A nanobody for one face of a bacterial decarboxylase domain

The target is the Orn/DAP/Arg decarboxylase 2 N-terminal domain-containing protein from a Rickettsiales bacterium, and the sequence used here may be only one domain of it. Enzymes of this family remove a carboxyl group from amino acids such as ornithine, arginine or diaminopimelate.

Target sequence: MNIYNYSTFEISNLEQINSLKKTFKNEKINVIHSFKSLIWQGPFYVKEINKKIDFTKINYIVETNNNLGLIISLIDMGIKKISISNSLDKNVEDKILSIAKKKDVEIYFTKKFKKKKLNFTYKGTQ

The site combines three neighboring pieces of the target: the first few residues of the chain, a helix running through Glu93 and Leu97, and a strand from Glu106 to Phe109, with Lys112 just beyond. It offers greasy patches, exposed backbone, and both acidic and basic side chains.

The binder is a nanobody, a single antibody domain that mostly grips with three loops, CDR1, CDR2 and CDR3. Its residues are numbered sequentially along the chain, not by an antibody scheme.

Starting nanobody: EVQLVESGGGVVQPGGSLRLSCVASRISLRLHTMAWYRQTPGNQRDWLATITNIGTTDYADSVKGRFTVSRDNAKNTVYLQMNSLRPEDTALYYCRDEDLDYWGQGTLVTVSS

Modelled complex:
């Protein structure tokens, strides 16, 4: 199955993922942890979410916006699917591919996902 | 200009084997998800197989166990090994870069009864 064909939602926290699981209980979906949220939350926040994902129902994809240091950190932390915004430079590609193969990390393009938006932030007064 | 060029098609007897190649020019495939499709007259292109940047593969049920997708990043090439060919495998076979939506021109496989 082409991962780009799953229903795809942008998220920033575990509550949003749990809400989506409740809505889409009978199908596998993609959730993309936005780069914008990640830079405020830090990669350890994403690592903690990753530990709680049911990968039989959720493809958890972390948007990296081609930030090389972040890509390396996320791979090292056990994130299994990341996305990039543009092709990487050839020299960087070889290094990233080598690390990704060692850790079984798949790499995708963020813009290929047809993201759907739920109104979590509009209704999410905490 | 980016091109994907398929080759290796031809005429083969039922039960036979063919190996298709897809060579990319002017783009590196190393981080890309690549796929094979086929098309028969009057139908849409059917997905057959996918291979990720790390070599993880997936197959359509109709070809599982008979077809194998692989890649050689040094040659910027993706392969489709087709075994135990059947007349219903007769089609135009396409390589696709799933990340960039580039298609090759196709290579014809004819399995004659």

In the starting model, CDR1 sits against the target's helix, with the binder's Arg30 forming a salt bridge to Asp94 and Leu31 packing on Glu93 and Leu97. In CDR2, Asn53 hydrogen-bonds to the target's backbone at Val105 and Ile107. In CDR3, Asp99 hydrogen-bonds to Tyr4 and Asp101 pairs with Lys112. Structures and binding effects alike are computed, not measured: plausible, but only predictions.

Each variant below changes the best design so far.

Q: What happens when CDR1 leucine 31 to phenylalanine is combined with CDR3 aspartate 99 to arginine?

A: Predicted binding is weaker, so neither change is kept. Leu31 packs on the target's Glu93 and Leu97, while Asp99 hydrogen-bonds to Tyr4 and packs on Phe109. The new complex can't be modelled reliably, so the replacement contacts are unknown. Reversing the charge at 99 may hurt, but the pair can't be separated.

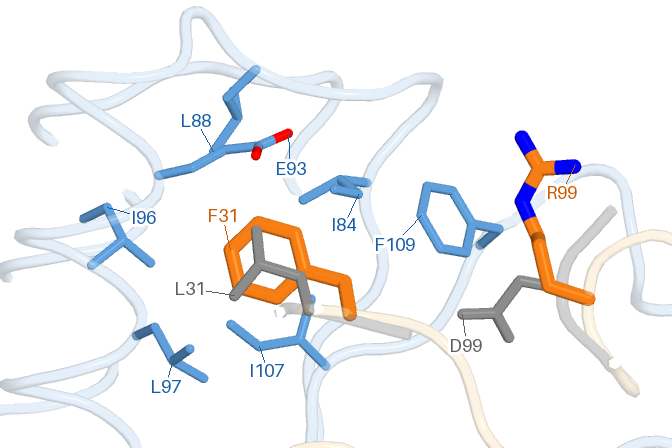
Leucine 31 to phenylalanine and aspartate 99 to arginine, with the old side chains in gray, the new ones in orange and target residues, including Glu93, Leu97 and Phe109, in blue. In every panel, a dashed line is a polar contact in that particular model; the description keeps to bonds found in a majority of the models.

Q: What do threonine 33 to tyrosine, in CDR1, and threonine 50 to serine, beside CDR2, do together?

A: This variant is predicted to boost binding by a large margin, and both changes are carried forward. Thr33 only grazes the target's Ile107 and Tyr108. Tyr33 packs on Asn2, Ile3, Tyr4 and Tyr108, and its side chain hydrogen-bonds to the backbone of Ile3. Residue 50 has no lasting contact before or after. The larger aromatic ring probably matters most, though the two changes were not tested apart.

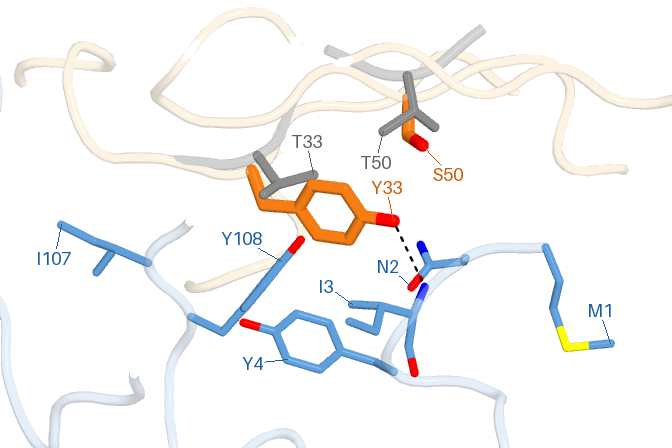
Threonine 33 to tyrosine and threonine 50 to serine, near the target's Asn2, Ile3, Tyr4 and Tyr108.

Q: How does the design respond to threonine 52 to arginine and asparagine 53 to leucine in CDR2, plus aspartate 99 to glutamate in CDR3?

A: It far underperforms the best design so far in silico, and all three changes are dropped. Thr52 packs on the target's Glu106, Asn53 hydrogen-bonds to the backbone of Val105 and Ile107, and Asp99 hydrogen-bonds to Tyr4. No dependable model shows what replaces them. Leucine can't make Asn53's side-chain hydrogen bonds, a likely part of the loss, but the blame can't be divided.

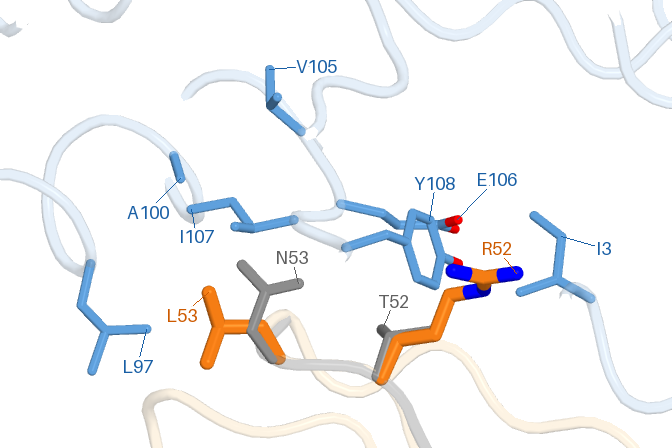
Threonine 52 to arginine and asparagine 53 to leucine, laid onto the earlier design's pose, near the target's Val105, Glu106 and Ile107.

Q: What if aspartate 99 to threonine, in CDR3, is the only change?

A: Predicted binding is much weaker, and aspartate stays. With nothing else altered, the loss belongs to this position. Asp99 hydrogen-bonds to the target's Tyr4 and packs on Phe109; where threonine would settle is unclear. Threonine is still polar but carries no negative charge, which may be what is missed.

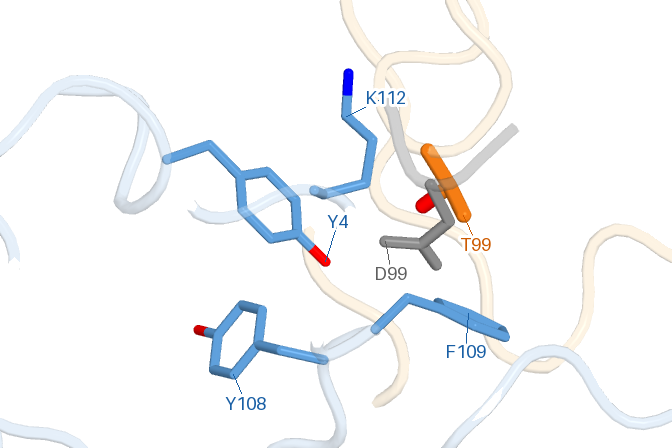
Aspartate 99 to threonine, near the target's Tyr4, Tyr108, Phe109 and Lys112.

Q: What is the effect of aspartate 58 to isoleucine, in CDR2, with aspartate 101 to glutamine, in CDR3?

A: The pair is predicted to be very harmful, and neither change is adopted. Asp58 hydrogen-bonds to the target's backbone at Met1, and Asp101 forms a salt bridge with Lys112. The changed complex has no model firm enough to read contacts from. Both changes remove a negative charge, and glutamine can't form that salt bridge, but their separate costs are unknown.

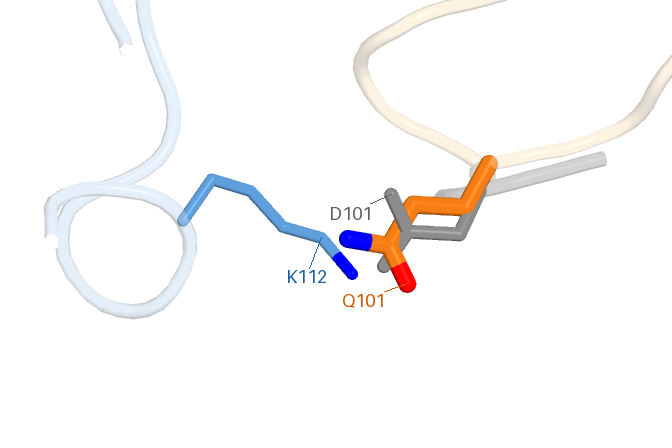
Aspartate 101 to glutamine, beside the target's Lys112.

Q: What follows from histidine 32 to valine in CDR1, isoleucine 54 to valine in CDR2 and glutamate 98 to methionine in CDR3?

A: Predicted binding drops sharply, and the earlier residues remain. His32 merely skims the target's Phe109. Ile54 packs against Lys101, Asp104, Val105 and Glu106, while Glu98 hydrogen-bonds to Asn2 and, through its own backbone, to Lys112. The variant's placement is too uncertain to compare. Methionine can't replace the glutamate's charge, one possible factor among three changes.

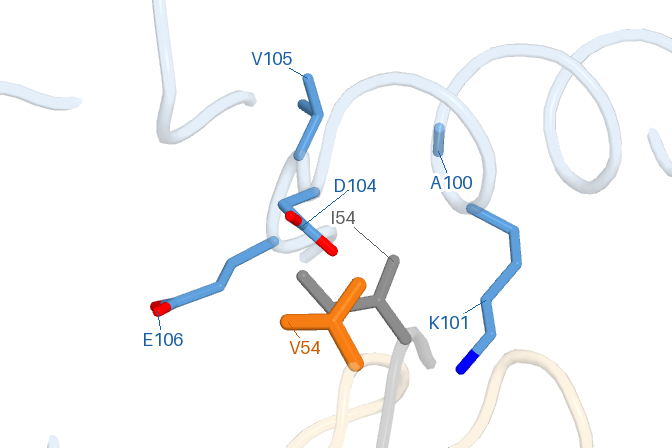
Isoleucine 54 to valine, near the target's Lys101, Asp104, Val105 and Glu106.

Q: How do two CDR2 changes, asparagine 53 to phenylalanine and aspartate 58 to asparagine, fare?

A: They are predicted to diminish binding greatly, so both are left out. Asn53 hydrogen-bonds to the target's backbone at Val105 and Ile107, and Asp58 does so at Met1. The new arrangement is unresolved. Phenylalanine has no side-chain polar group to take over from Asn53, a plausible cause, though the change at 58 may contribute.

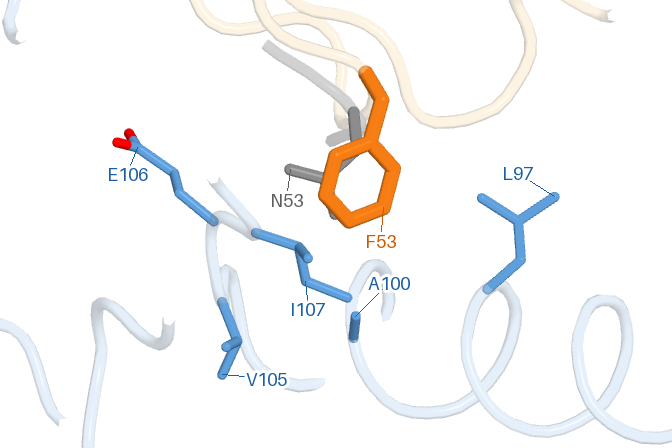
Asparagine 53 to phenylalanine, near the target's Leu97, Val105, Glu106 and Ile107.

Q: What do asparagine 53 to arginine and threonine 56 to serine, in CDR2, do alongside glutamate 98 to isoleucine, in CDR3?

A: The variant falls far behind in silico, and the best design so far is unchanged. Thr56 has only a glancing contact with the target's Glu106, so the more heavily used Asn53 and Glu98 are the likelier sources of trouble. Glu98 hydrogen-bonds to Asn2, which isoleucine's side chain can't do. Without a trustworthy pose, the shares stay unknown.

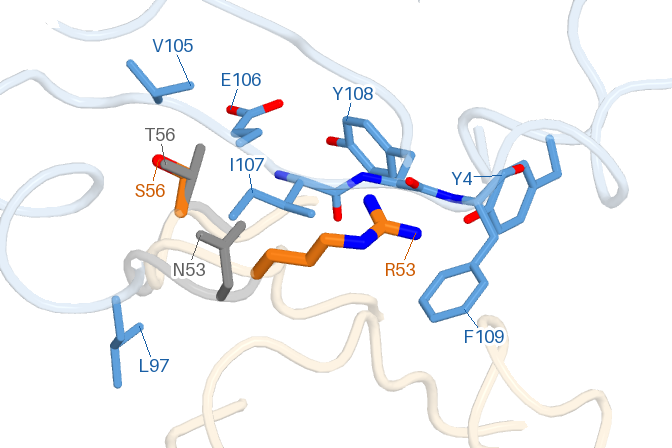
Asparagine 53 to arginine and threonine 56 to serine, laid onto the earlier design's pose, near the target's Val105, Glu106 and Ile107.

Q: What does arginine 96 to tyrosine, in CDR3, do by itself?

A: Predicted binding is weaker, and arginine is retained. That is surprising on charge alone, since Arg96 sits near the target's Lys112, also positive. Tyr96 makes no lasting contact with the target. The listed contacts don't explain why removing an apparent repulsion costs anything.

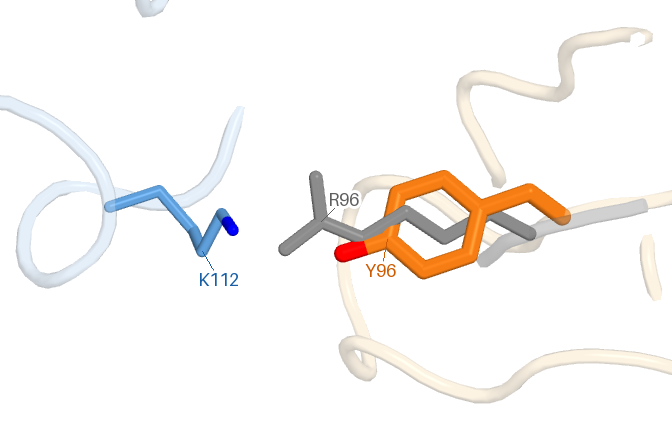
Arginine 96 to tyrosine, beside the target's Lys112.

Q: What happens with isoleucine 54 to tyrosine, in CDR2, together with glutamate 98 to tyrosine, in CDR3?

A: This is predicted to be strongly harmful, and neither tyrosine is carried forward. Ile54 packs on the target's Lys101, Asp104, Val105 and Glu106, and Glu98 hydrogen-bonds to Asn2. Their replacements can't be positioned with confidence. Tyrosine is much bulkier than isoleucine and may not fit at 54, but the change at 98 could be equally to blame.

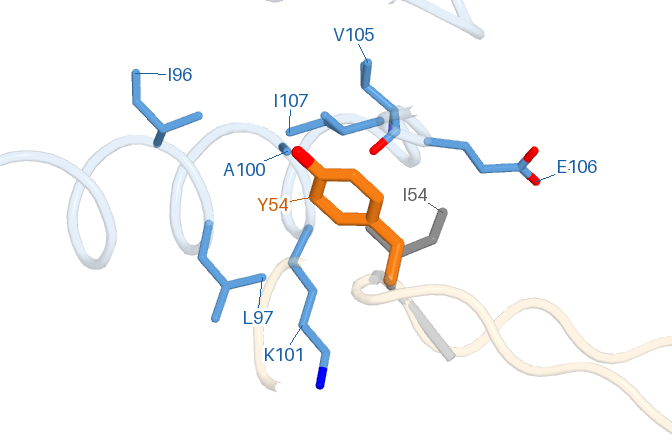
Isoleucine 54 to tyrosine, laid onto the earlier design's pose, near the target's Lys101, Val105 and Glu106.

Q: How does serine 28 to lysine, in CDR1, combine with aspartate 99 to valine, in CDR3?

A: The variant underperforms in silico, and both changes are discarded. Here the pose is readable: Val99 still packs on the target's Phe109 but loses the hydrogen bond to Tyr4, which its side chain can't make. Ser28's slight touch on Glu93 also goes. Elsewhere, the binder's Leu31 comes off Leu88 and Asp101 no longer packs on Lys112. The lost polar contact is a likely contributor, not a proven one.

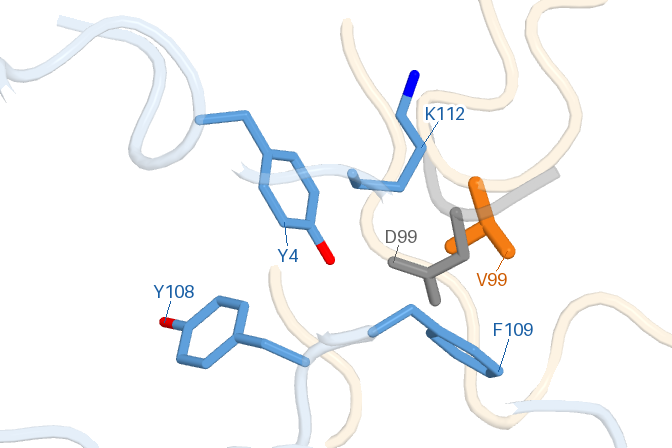
Aspartate 99 to valine, near the target's Tyr4, Tyr108, Phe109 and Lys112.

Q: What does leucine 31 to tyrosine, in CDR1, do alone?

A: Predicted binding is far stronger, and Tyr31 joins the best design so far. Leu31 packs on the target's Leu88, Glu93, Leu97 and Ile107. Tyr31 keeps the first three, exchanges Ile107 for Phe109, and adds a side-chain hydrogen bond to the backbone of Leu88. Its mix of aromatic surface and a polar hydroxyl probably suits this patch, and as a single change it earns the credit.

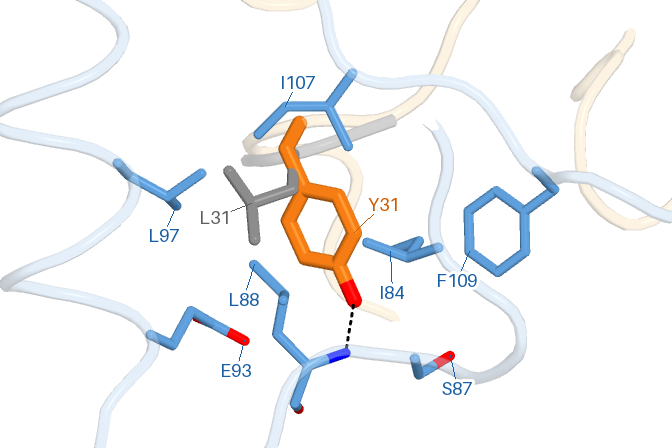
Leucine 31 to tyrosine, near the target's Leu88, Glu93, Leu97 and Phe109.

Q: What is the result of arginine 30 to histidine, in CDR1, with asparagine 53 to arginine, in CDR2?

A: Together they are predicted to weaken binding severely, so both are rejected. Arg30 forms salt bridges with the target's Glu93 and Asp94; His30 holds no steady contact. Arg53 keeps a hydrogen bond to the backbone of Ile107 but loses the one to Val105. Tyr31 also gives up its Leu88 and Phe109 contacts. Small gains, such as Thr52 hydrogen-bonding to Glu106, don't compensate. Losing the salt bridges probably hurts, though the effects are entangled.

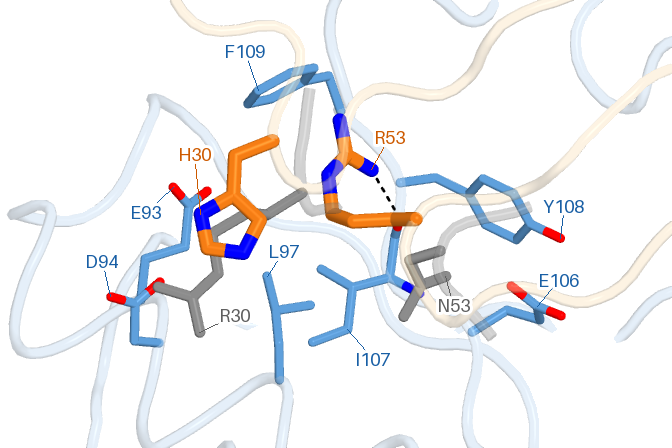
Arginine 30 to histidine and asparagine 53 to arginine, near the target's Glu93, Asp94, Leu97 and Ile107.

Q: What do leucine 29 to isoleucine, in CDR1, and threonine 52 to serine and glycine 55 to alanine, in CDR2, add up to?

A: The trio outperforms the best design so far in silico, and all three changes are kept. The contacts don't reveal why. Ser52 packs on the target's Glu106 just as Thr52 does, and residues 29 and 55 have no steady contact before or after. Which change helps remains open.

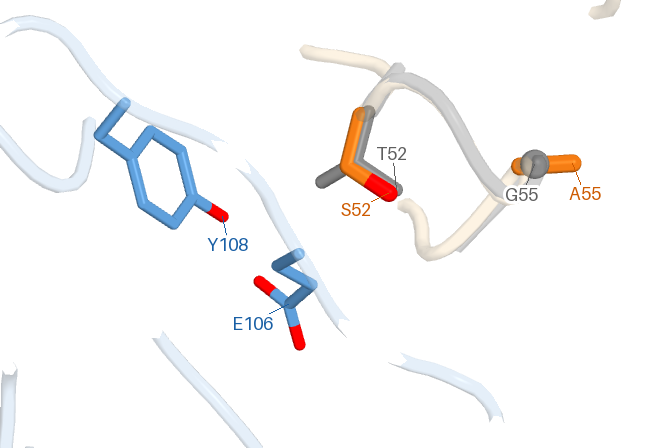
Threonine 52 to serine and glycine 55 to alanine, near the target's Glu106 and Tyr108.

Q: How does the design take asparagine 53 to glycine, in CDR2, with arginine 96 to lysine and aspartate 99 to serine, in CDR3?

A: Predicted binding is much weaker, and none of the three is retained. Glycine has no side chain to reach the target's backbone at Val105 and Ile107 as Asn53 does. Serine is smaller than Asp99 and uncharged. Either could matter, but the modelled pose is too doubtful to assign the loss.

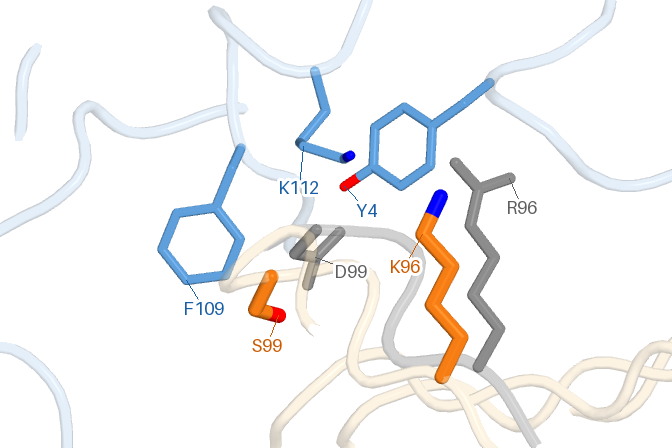
Arginine 96 to lysine and aspartate 99 to serine, near the target's Tyr4, Phe109 and Lys112.

Q: What happens on changing tyrosine 33 to arginine, in CDR1, and aspartate 101 to tyrosine, in CDR3?

A: The result is predicted to be highly detrimental to binding, and both original residues stay. Tyr33 packs on the target's Asn2, Ile3, Tyr4 and Tyr108, and Asp101 pairs with Lys112. No believable placement emerges for the variant. Arginine lacks the aromatic ring and tyrosine lacks the negative charge, so either loss could contribute.

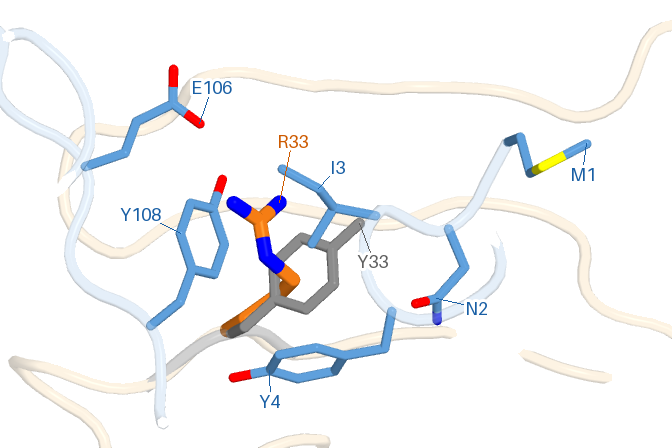
Tyrosine 33 to arginine, laid onto the earlier design's pose, near the target's Asn2, Ile3, Tyr4 and Tyr108.

Q: What does tyrosine 31 to tryptophan, in CDR1, do on its own?

A: Predicted binding is weaker, so tyrosine remains. Trp31 still packs on the target's Glu93, Leu97 and Phe109, reaches Ile84 and Ser87, and hydrogen-bonds to Glu93. It loses both the packing on Leu88 and the hydrogen bond to that residue's backbone. More contacts don't mean a better fit here: the Leu88 contact may be worth more than the new ones.

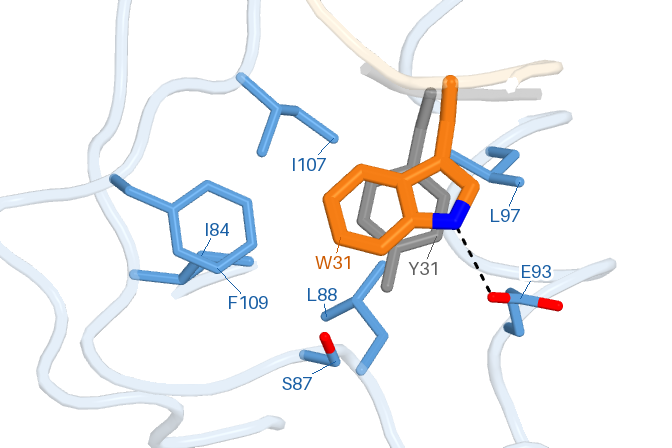
Tyrosine 31 to tryptophan, near the target's Ile84, Ser87, Leu88, Glu93 and Phe109.

The best design overall carries six changes from the start: isoleucine 29, tyrosine 31, tyrosine 33, serine 50, serine 52 and alanine 55. Its predicted binding is far stronger than the starting design's, with a confidently modelled interface. Whether it binds in reality is unknown.

Final nanobody: EVQLVESGGGVVQPGGSLRLSCVASRISIRYHYMAWYRQTPGNQRDWLASISNIATTDYADSVKGRFTVSRDNAKNTVYLQMNSLRPEDTALYYCRDEDLDYWGQGTLVTVSS

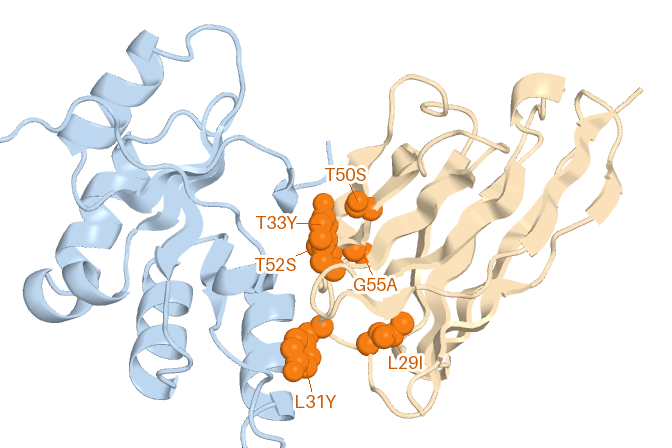
The whole final complex, with the target in pale blue, the binder in pale orange and the side chains that differ from the start as orange spheres.

So what does this target want from a binder? In CDR1, the predictions favor tyrosine at 31, where both leucine and tryptophan do less well alone. They also favor tyrosine at 33, against the target's first residues, though it was only tested with partners. Arginine at 30 suits the acidic pair Glu93 and Asp94, but its one replacement was also tested in company.

In CDR2, the predictions favor a small polar asparagine at 53, facing the strand's backbone. Leucine, phenylalanine, arginine and glycine all appear in weaker variants, always with other changes. Isoleucine at 54 and aspartate at 58 also look worth keeping, with the same doubt.

In CDR3, aspartate at 99 has the firmest support: threonine alone is costly, and every other substitution there sits in a weaker variant. Glutamate at 98, near Asn2, and aspartate at 101, opposite Lys112, look valuable but were never tested alone. Arginine at 96 is best left in place, even though its contacts don't show why.

What the predictions advise against is trading these polar and acidic side chains for greasy or bulky ones, or assuming that a bigger aromatic ring is always better.